Tuning a nanobody against a gamma-butyrobetaine hydroxylase-like domain

The starting design is a 125-residue nanobody whose CDR3 loop lies along the strands of its target, a gamma-butyrobetaine hydroxylase-like N-terminal domain-containing protein from a Planctomycetaceae bacterium. Structures and outcomes here are all computed, not measured, with each effect drawn from a comparison of predicted interfaces.

Target sequence: MPTVEPTQLTRLDDGALRIAWSNGEVRKYTVQELRSRCPCATCRQEAVASDAEMFPVLSVGGQEKLQIVRMTPMGNYAYAIEFSDGHNTGIYSLTLLVSLGEPDQ

Starting nanobody: QVQLVESGGGSVQAGGSLRLSCAASGNTDSINEMGWFRQGPGKEREGVASIDLRRGTTYYTDSVKGRFTISQDNAKNTIYLQMNSLKPEDTAMYFCAGNDIVIPGIINANFFQYWGRGTQVTVSS

Numbering runs sequentially along each chain and follows no antibody scheme. In CDR3, Val102 makes backbone hydrogen bonds with the target's Val69 and Met71, while Ile101, Ile103, Pro104, Ile106, Phe111 and Gln113 rest against the surrounding surface. The target's Arg11 forms a salt bridge with Asp100 and a hydrogen bond with the backbone of Ser30 in CDR1. From CDR2, Asp52 pairs with the target's Arg70, and Arg55 with its Glu82.

Each step mutates the nanobody and is judged against the incumbent, the best design so far.

Do Ser30Tyr and Asp52Glu compromise binding? Prediction: no, they strengthen it. Position 30 trades its backbone hydrogen bond for packing against the target's Arg11 and Gln67, and Glu52 keeps the salt bridge to the target's Arg70. An aromatic ring suits these long side chains, though the gain could come from either mutation. Both are carried forward.

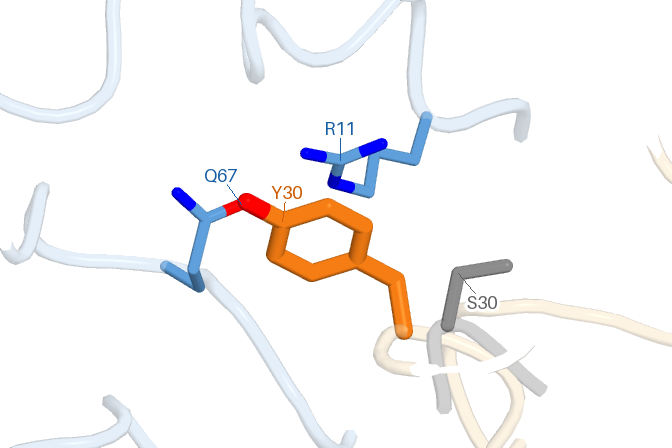
Ser30Tyr beside the target's Arg11 and Gln67, with the old side chain gray, the new one orange and target residues blue. The close-ups each come from a single predicted structure, whose polar contacts are dashed; the text counts only contacts that most of the models share.

What's the verdict on Tyr30Ser with Asp100Glu? Prediction: unfavourable, with weaker binding. Ser30 only grazes the target's Arg11 and no longer reaches its Gln67. Glu100 packs and pairs with that arginine just as aspartate does, so the missing ring is the likelier cause. The incumbent stays.

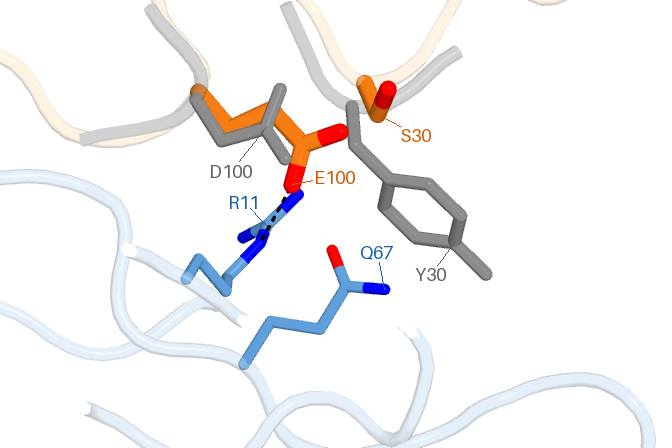
Asp100Glu and Tyr30Ser with the target's Arg11 and Gln67.

What's the effect of Asp100Glu with Pro104Val? Prediction: strongly negative. Glu100 keeps its salt bridge. Val104 still lies against the target's Arg70 and Thr72, and adds a backbone hydrogen bond to its Met71. Ile103 shifts from the target's Pro73 to Met71, while Tyr30 loses the target's Arg11 and Gln113 its Thr10. Those distant losses may matter, since the mutated sites themselves don't explain the drop.

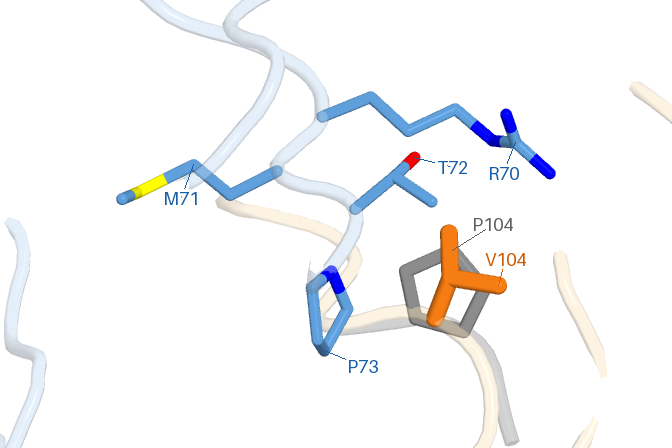
Pro104Val beside the target's Arg70, Met71, Thr72 and Pro73.

Does binding suffer with Tyr30Asn, Asn32Ile, Ile101Gly and Val102Phe? Prediction: yes, severely. The model cannot place this variant reliably, so its contacts are unknown. Glycine removes a side chain that touches the target's Arg11, Ile68, Arg70 and Met71, and phenylalanine adds bulk where the two backbones pair. Either is a plausible cause, but neither is isolated.

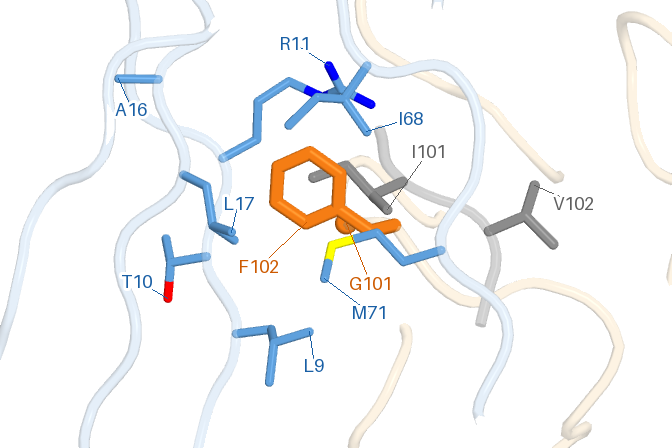
Val102Phe and Ile101Gly with target residues including Leu9, Arg11, Ile68 and Met71.

What's the verdict on Asn32Leu with Pro104Val? Prediction: neutral, with binding about the same. Leu32 settles against the target's Val69, which asparagine only brushes, and Val104 again bonds to the backbone of its Met71. Ile103 moves from the target's Pro73 to Met71, but Ile101 loses that methionine and Tyr30 loses the target's Arg11. Gains and losses may cancel, and the incumbent stays.

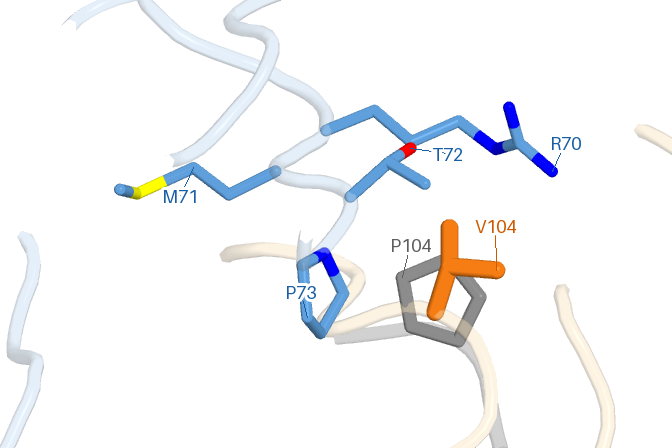
Pro104Val with the target's strand from Arg70 to Pro73.

What's the effect of Tyr30Ala with Ile103Met? Prediction: negative. Ala30 has a backbone hydrogen bond to the target's Arg11 in place of the ring's packing. Met103 keeps the target's Leu9 and exchanges its Pro73 for Met71 and Tyr79. These are reasonable partners for a hydrophobic side chain, so suspicion falls more on losing the tyrosine.

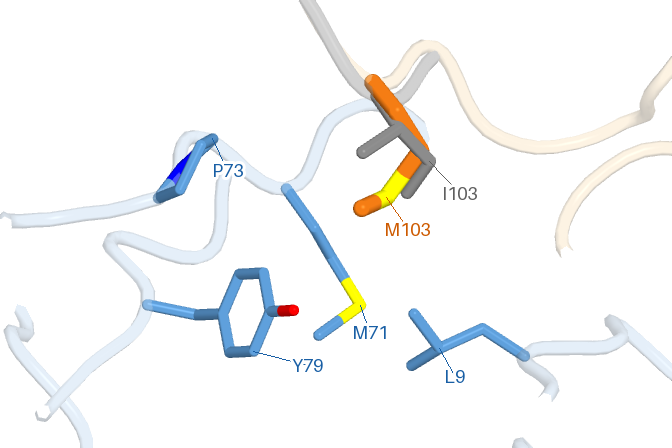
Ile103Met among the target's Leu9, Met71, Pro73 and Tyr79.

Do Arg55Ser and Phe111Asn compromise binding? Prediction: yes, heavily. Ser55 makes no lasting contact, giving up the salt bridge to the target's Glu82 and the packing on its Arg70. Phe111 covers the target's Thr7, Gln8 and Leu9, whereas Asn111 offers just a hydrogen bond to the Leu9 backbone. Small polar residues seem poor substitutes for that much contact.

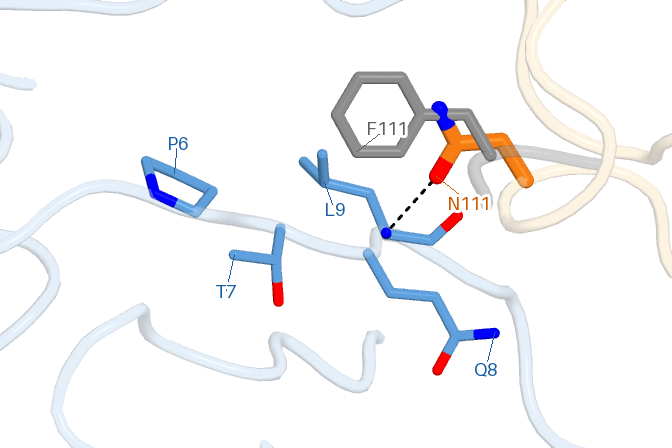
Phe111Asn beside the target's Pro6, Thr7, Gln8 and Leu9.

What's the verdict on Arg55Tyr with Tyr59Arg? Prediction: unfavourable, as binding weakens. Tyr55 avoids a like charge beside the target's Arg70, but reduces the Glu82 salt bridge to a hydrogen bond. Arg59 loses tyrosine's faint touch on Arg70. Asn32 gains the target's Val69, while Ile101 loses its Arg11 and Ile103 its Pro73. Arginine at 55 may be worth the nearby repulsion.

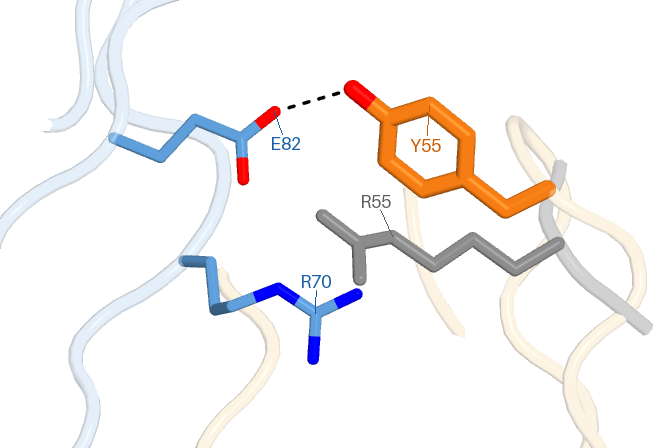
Arg55Tyr with the target's Arg70 and Glu82.

What's the effect of Ile31Leu with Asn32Leu? Prediction: positive. Position 31 has no stable contact with the target before or after, while Leu32 turns a glancing touch on the target's Val69 into hydrophobic packing. That is the visible gain, although an indirect contribution from Leu31 cannot be excluded. Both join the incumbent.

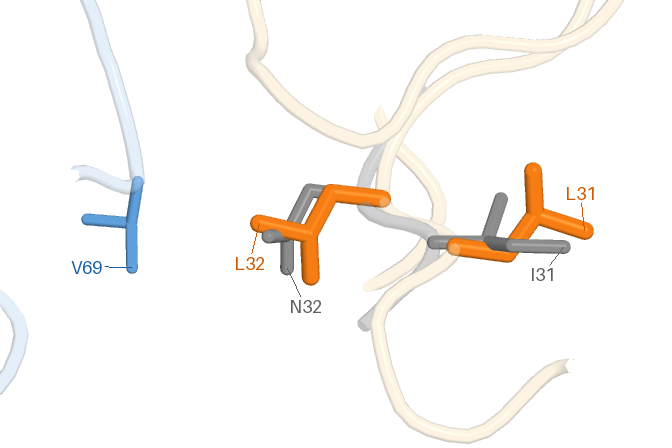
Asn32Leu and Ile31Leu with the target's Val69.

Is binding compromised by Tyr30Asn and Ile103Leu? Prediction: yes, it weakens. Asn30 still touches the target's Arg11 but not its Gln67, and the salt bridge from Asp100 to Arg11 disappears. Leu103 keeps the target's Leu9 and swaps its Pro73 for Met71. The thinner contact around Arg11 is a likely cost, and the incumbent holds.

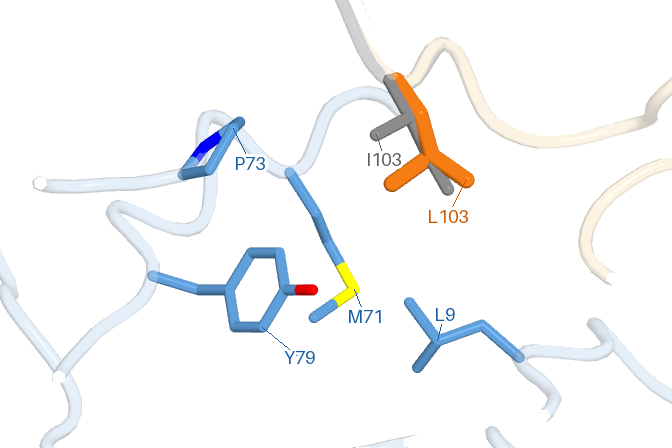
Ile103Leu among the target's Leu9, Met71, Pro73 and Tyr79.

What's the verdict on Val102Phe, Ile103Leu, Phe111Leu and Gln113Leu? Prediction: very unfavourable, with no dependable binding pose. The mutations enlarge the backbone-pairing valine, reshape its neighbour and remove the ring lying on the target's Thr7 and Gln8. Leucine also cannot reproduce the hydrogen bond Gln113 makes to the target's Arg11 backbone in this incumbent. The blame cannot be divided among them.

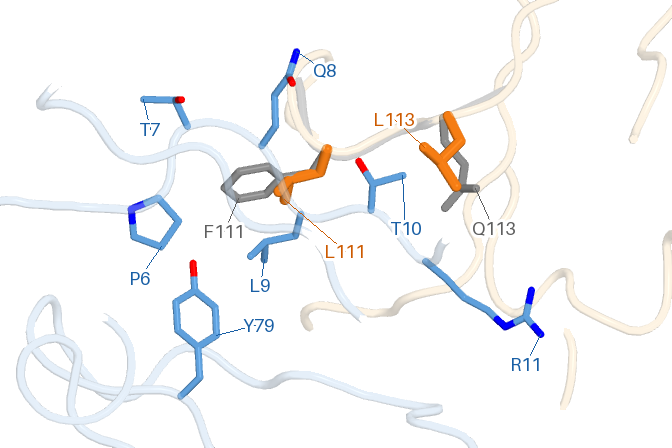
Phe111Leu and Gln113Leu laid onto the earlier design's pose, with the target's Pro6 to Arg11 and Tyr79.

What's the effect of Thr28Ile, Asp100Glu, Pro104Val and Asn108Lys? Prediction: positive. Positions 28 and 108 make no persistent target contact in either form. Glu100 keeps the salt bridge to the target's Arg11, and Val104 adds the backbone bond to its Met71, supplying the amide hydrogen that proline lacks. Yet Asp100Glu with Pro104Val fares far worse in an earlier background, so context evidently matters, in a way the contacts don't explain. All four are carried forward.

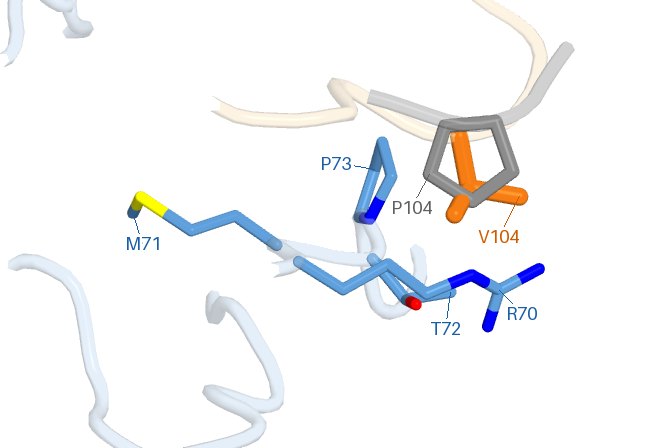
Pro104Val next to the target's Arg70, Met71, Thr72 and Pro73.

Do Tyr30His, Glu100Tyr, Ile101Asn and Val102Ala compromise binding? Prediction: yes, drastically. No trustworthy pose emerges. The set removes the charge facing the target's Arg11, makes the well-packed Ile101 polar, and shrinks the side chains at 30 and 102. Together these probably take too much from the centre of the interface.

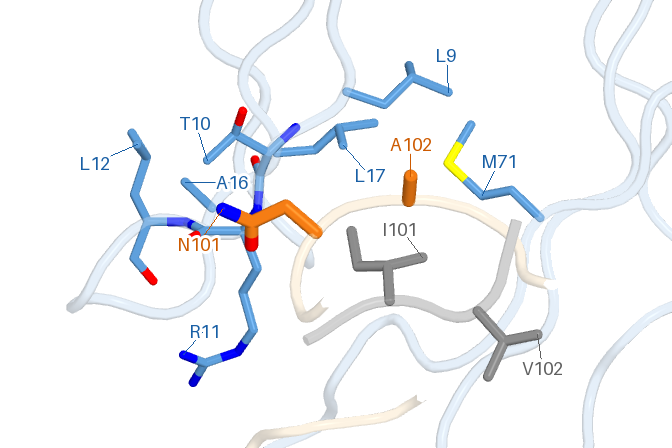
Ile101Asn and Val102Ala laid onto the earlier design's pose, with target residues including Leu9, Arg11, Leu17 and Met71.

What's the verdict on Val104Gly with Phe111Tyr? Prediction: unfavourable, with much weaker binding. Gly104 hardly meets the target's Arg70 and loses its Thr72 and Met71. Tyr111 gains a hydrogen bond to the target's Tyr79 but, of the stretch from Pro6 to Leu9, touches only Leu9. Arg55 also slips off the target's Arg70, and Ile101 off its Ile68. A floppier loop and a displaced ring could both contribute.

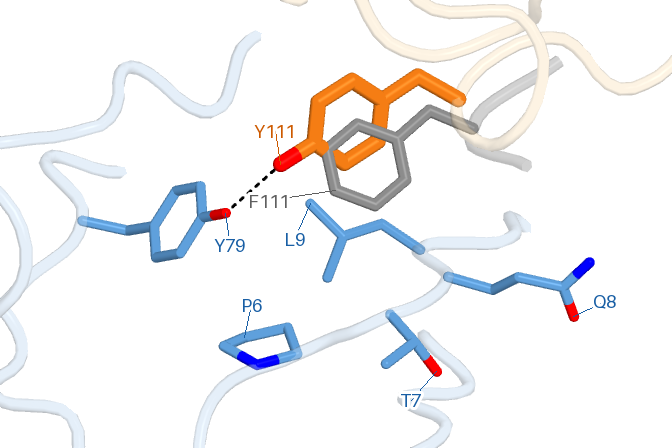
Phe111Tyr with the target's Pro6 to Leu9 and Tyr79.

What's the effect of Ile101Met with Gln113Asp? Prediction: strongly negative. Met101 keeps the target's Arg11 and Met71 and reaches its Leu9, Thr10, Leu17 and Val69, but abandons Ile68 and Arg70. Asp113 only skims the target's Thr10 and Arg11, where glutamine packs on Thr10. Touching more residues need not mean fitting better, though the shorter, charged aspartate could equally be responsible.

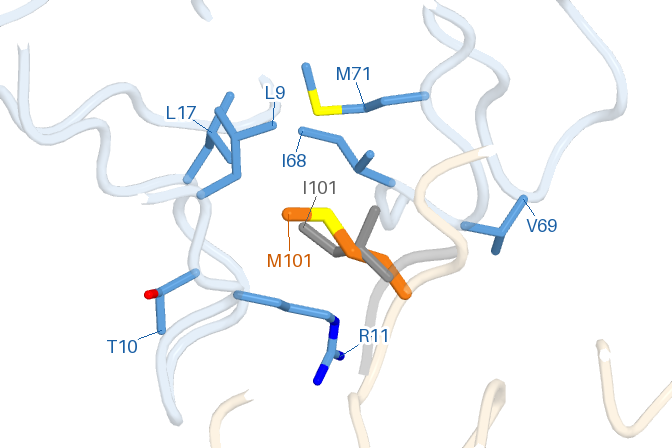
Ile101Met among the target's Leu9, Thr10, Arg11, Leu17, Ile68, Val69 and Met71.

Does binding suffer with Val102Tyr and Phe111Leu? Prediction: yes, greatly. Tyr102 keeps the backbone bond to the target's Met71 but loses the one to its Val69, and Ile101 lets go of the target's Ile68 and Arg70. Leu111 covers only the target's Gln8 and Leu9, although Asn110 gains a hydrogen bond to its Thr7 backbone. Bulk at 102 may pry the paired backbones apart.

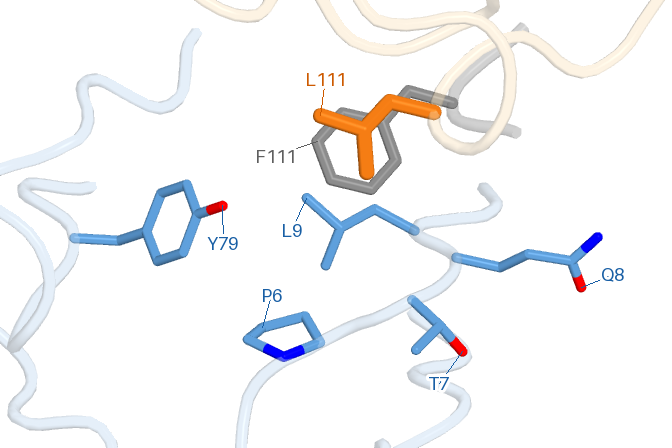
Phe111Leu with the target's Pro6 to Leu9 and Tyr79.

What's the verdict on Tyr30Arg, Glu100Leu, Val102Thr and Phe111Gly? Prediction: very unfavourable for binding. Arg30 puts a positive charge near the target's Arg11 just as Leu100 gives up the salt bridge, leaving packing and a backbone hydrogen bond. Gly111 scarcely reaches the target's Leu9. Asn110 gains a hydrogen bond with the target's Gln8, but Ile101 loses its Arg70 and Ile103 its Leu9. Thr102, shaped like valine, keeps both backbone bonds and seems the least likely cause.

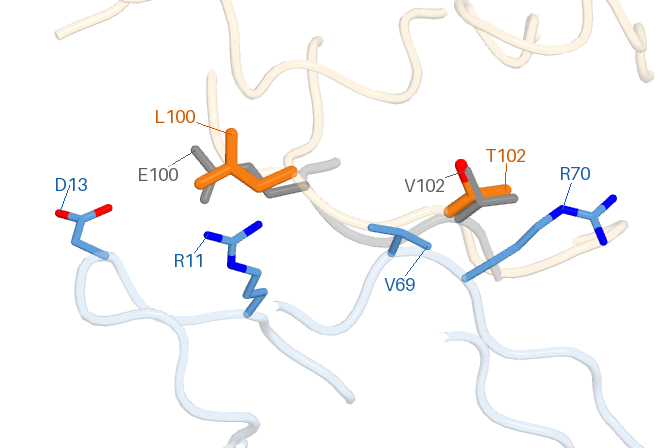
Val102Thr and Glu100Leu with the target's Arg11, Asp13, Val69 and Arg70.

What's the effect of Tyr30Gln, Glu52Gln, Val102Gln and Ile106Arg? Prediction: strongly negative. The model settles on no convincing pose. The mutations remove the ring beside the target's Arg11, neutralise the partner of its Arg70, lengthen the backbone-pairing residue and put a charge where isoleucine meets the target's Pro73. Any of these could matter.

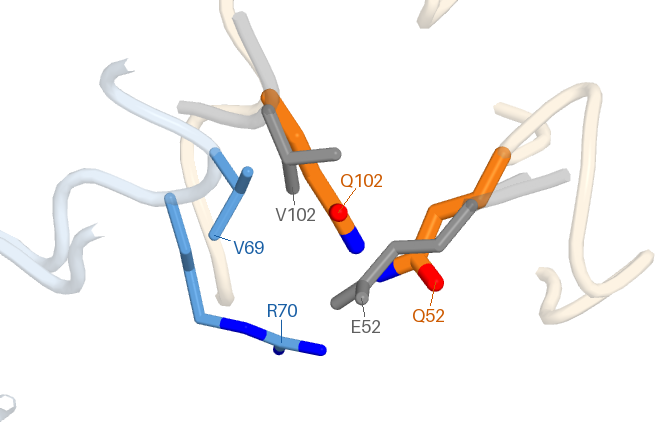
Val102Gln and Glu52Gln with the target's Val69 and Arg70.

Do Tyr30Phe and Val104Lys compromise binding? Prediction: yes, substantially. Phe30 preserves the packing on the target's Arg11 and Gln67. Lys104 keeps valine's contacts too, but brings a positive charge close to the target's Arg70. Repulsion is the natural inference, though the loss of tyrosine's hydroxyl is not tested separately. The incumbent stays.

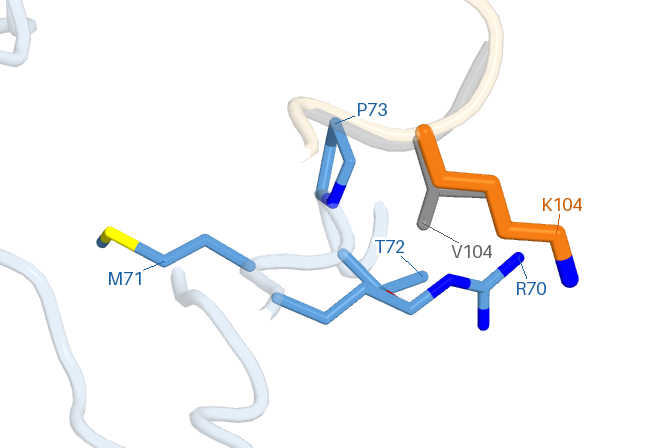
Val104Lys beside the target's Arg70, Met71, Thr72 and Pro73.

The best design overall carries Thr28Ile, Ser30Tyr, Ile31Leu, Asn32Leu, Asp52Glu, Asp100Glu, Pro104Val and Asn108Lys. It is predicted to bind far better than the start, with a confidently modelled interface.

Final nanobody: QVQLVESGGGSVQAGGSLRLSCAASGNIDYLLEMGWFRQGPGKEREGVASIELRRGTTYYTDSVKGRFTISQDNAKNTIYLQMNSLKPEDTAMYFCAGNEIVIVGIIKANFFQYWGRGTQVTVSS

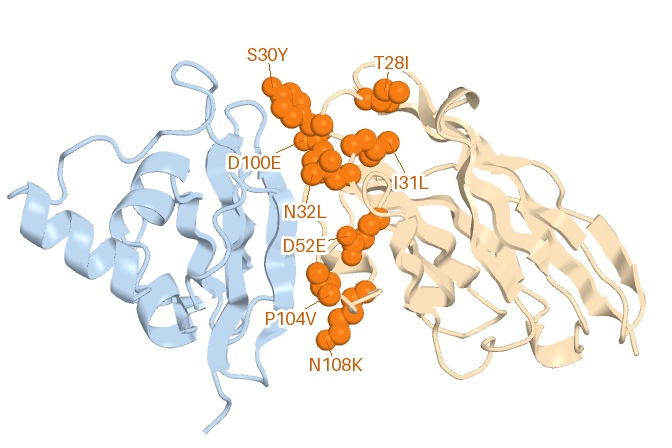
The whole final complex, with the target pale blue, the nanobody pale orange and side chains that differ from the start as orange spheres.

So what does this target want? The predictions favor a CDR3 that pairs its backbone with the target's Val69 and Met71, using a compact, branched residue such as valine at 102 and, in the right background, valine at 104. Around that pairing they favor hydrophobic side chains: isoleucines at 101, 103 and 106, leucine at 32 against the target's Val69, and phenylalanine at 111 across its Pro6 to Leu9. Glutamine at 113 covers the target's Thr10.

The favored design also answers the target's charges, with acidic residues at 100 for Arg11 and at 52 for Arg70, and arginine at 55 for Glu82. A tyrosine at 30 lies against the target's Arg11 and Gln67.

The predictions disfavor new positive charges beside those two target arginines, bulky residues at 102, glycine at the CDR3 contact positions, and trading the rings at 30 and 111 for smaller side chains. Because every step combines mutations, these preferences are inferences that still await experiment.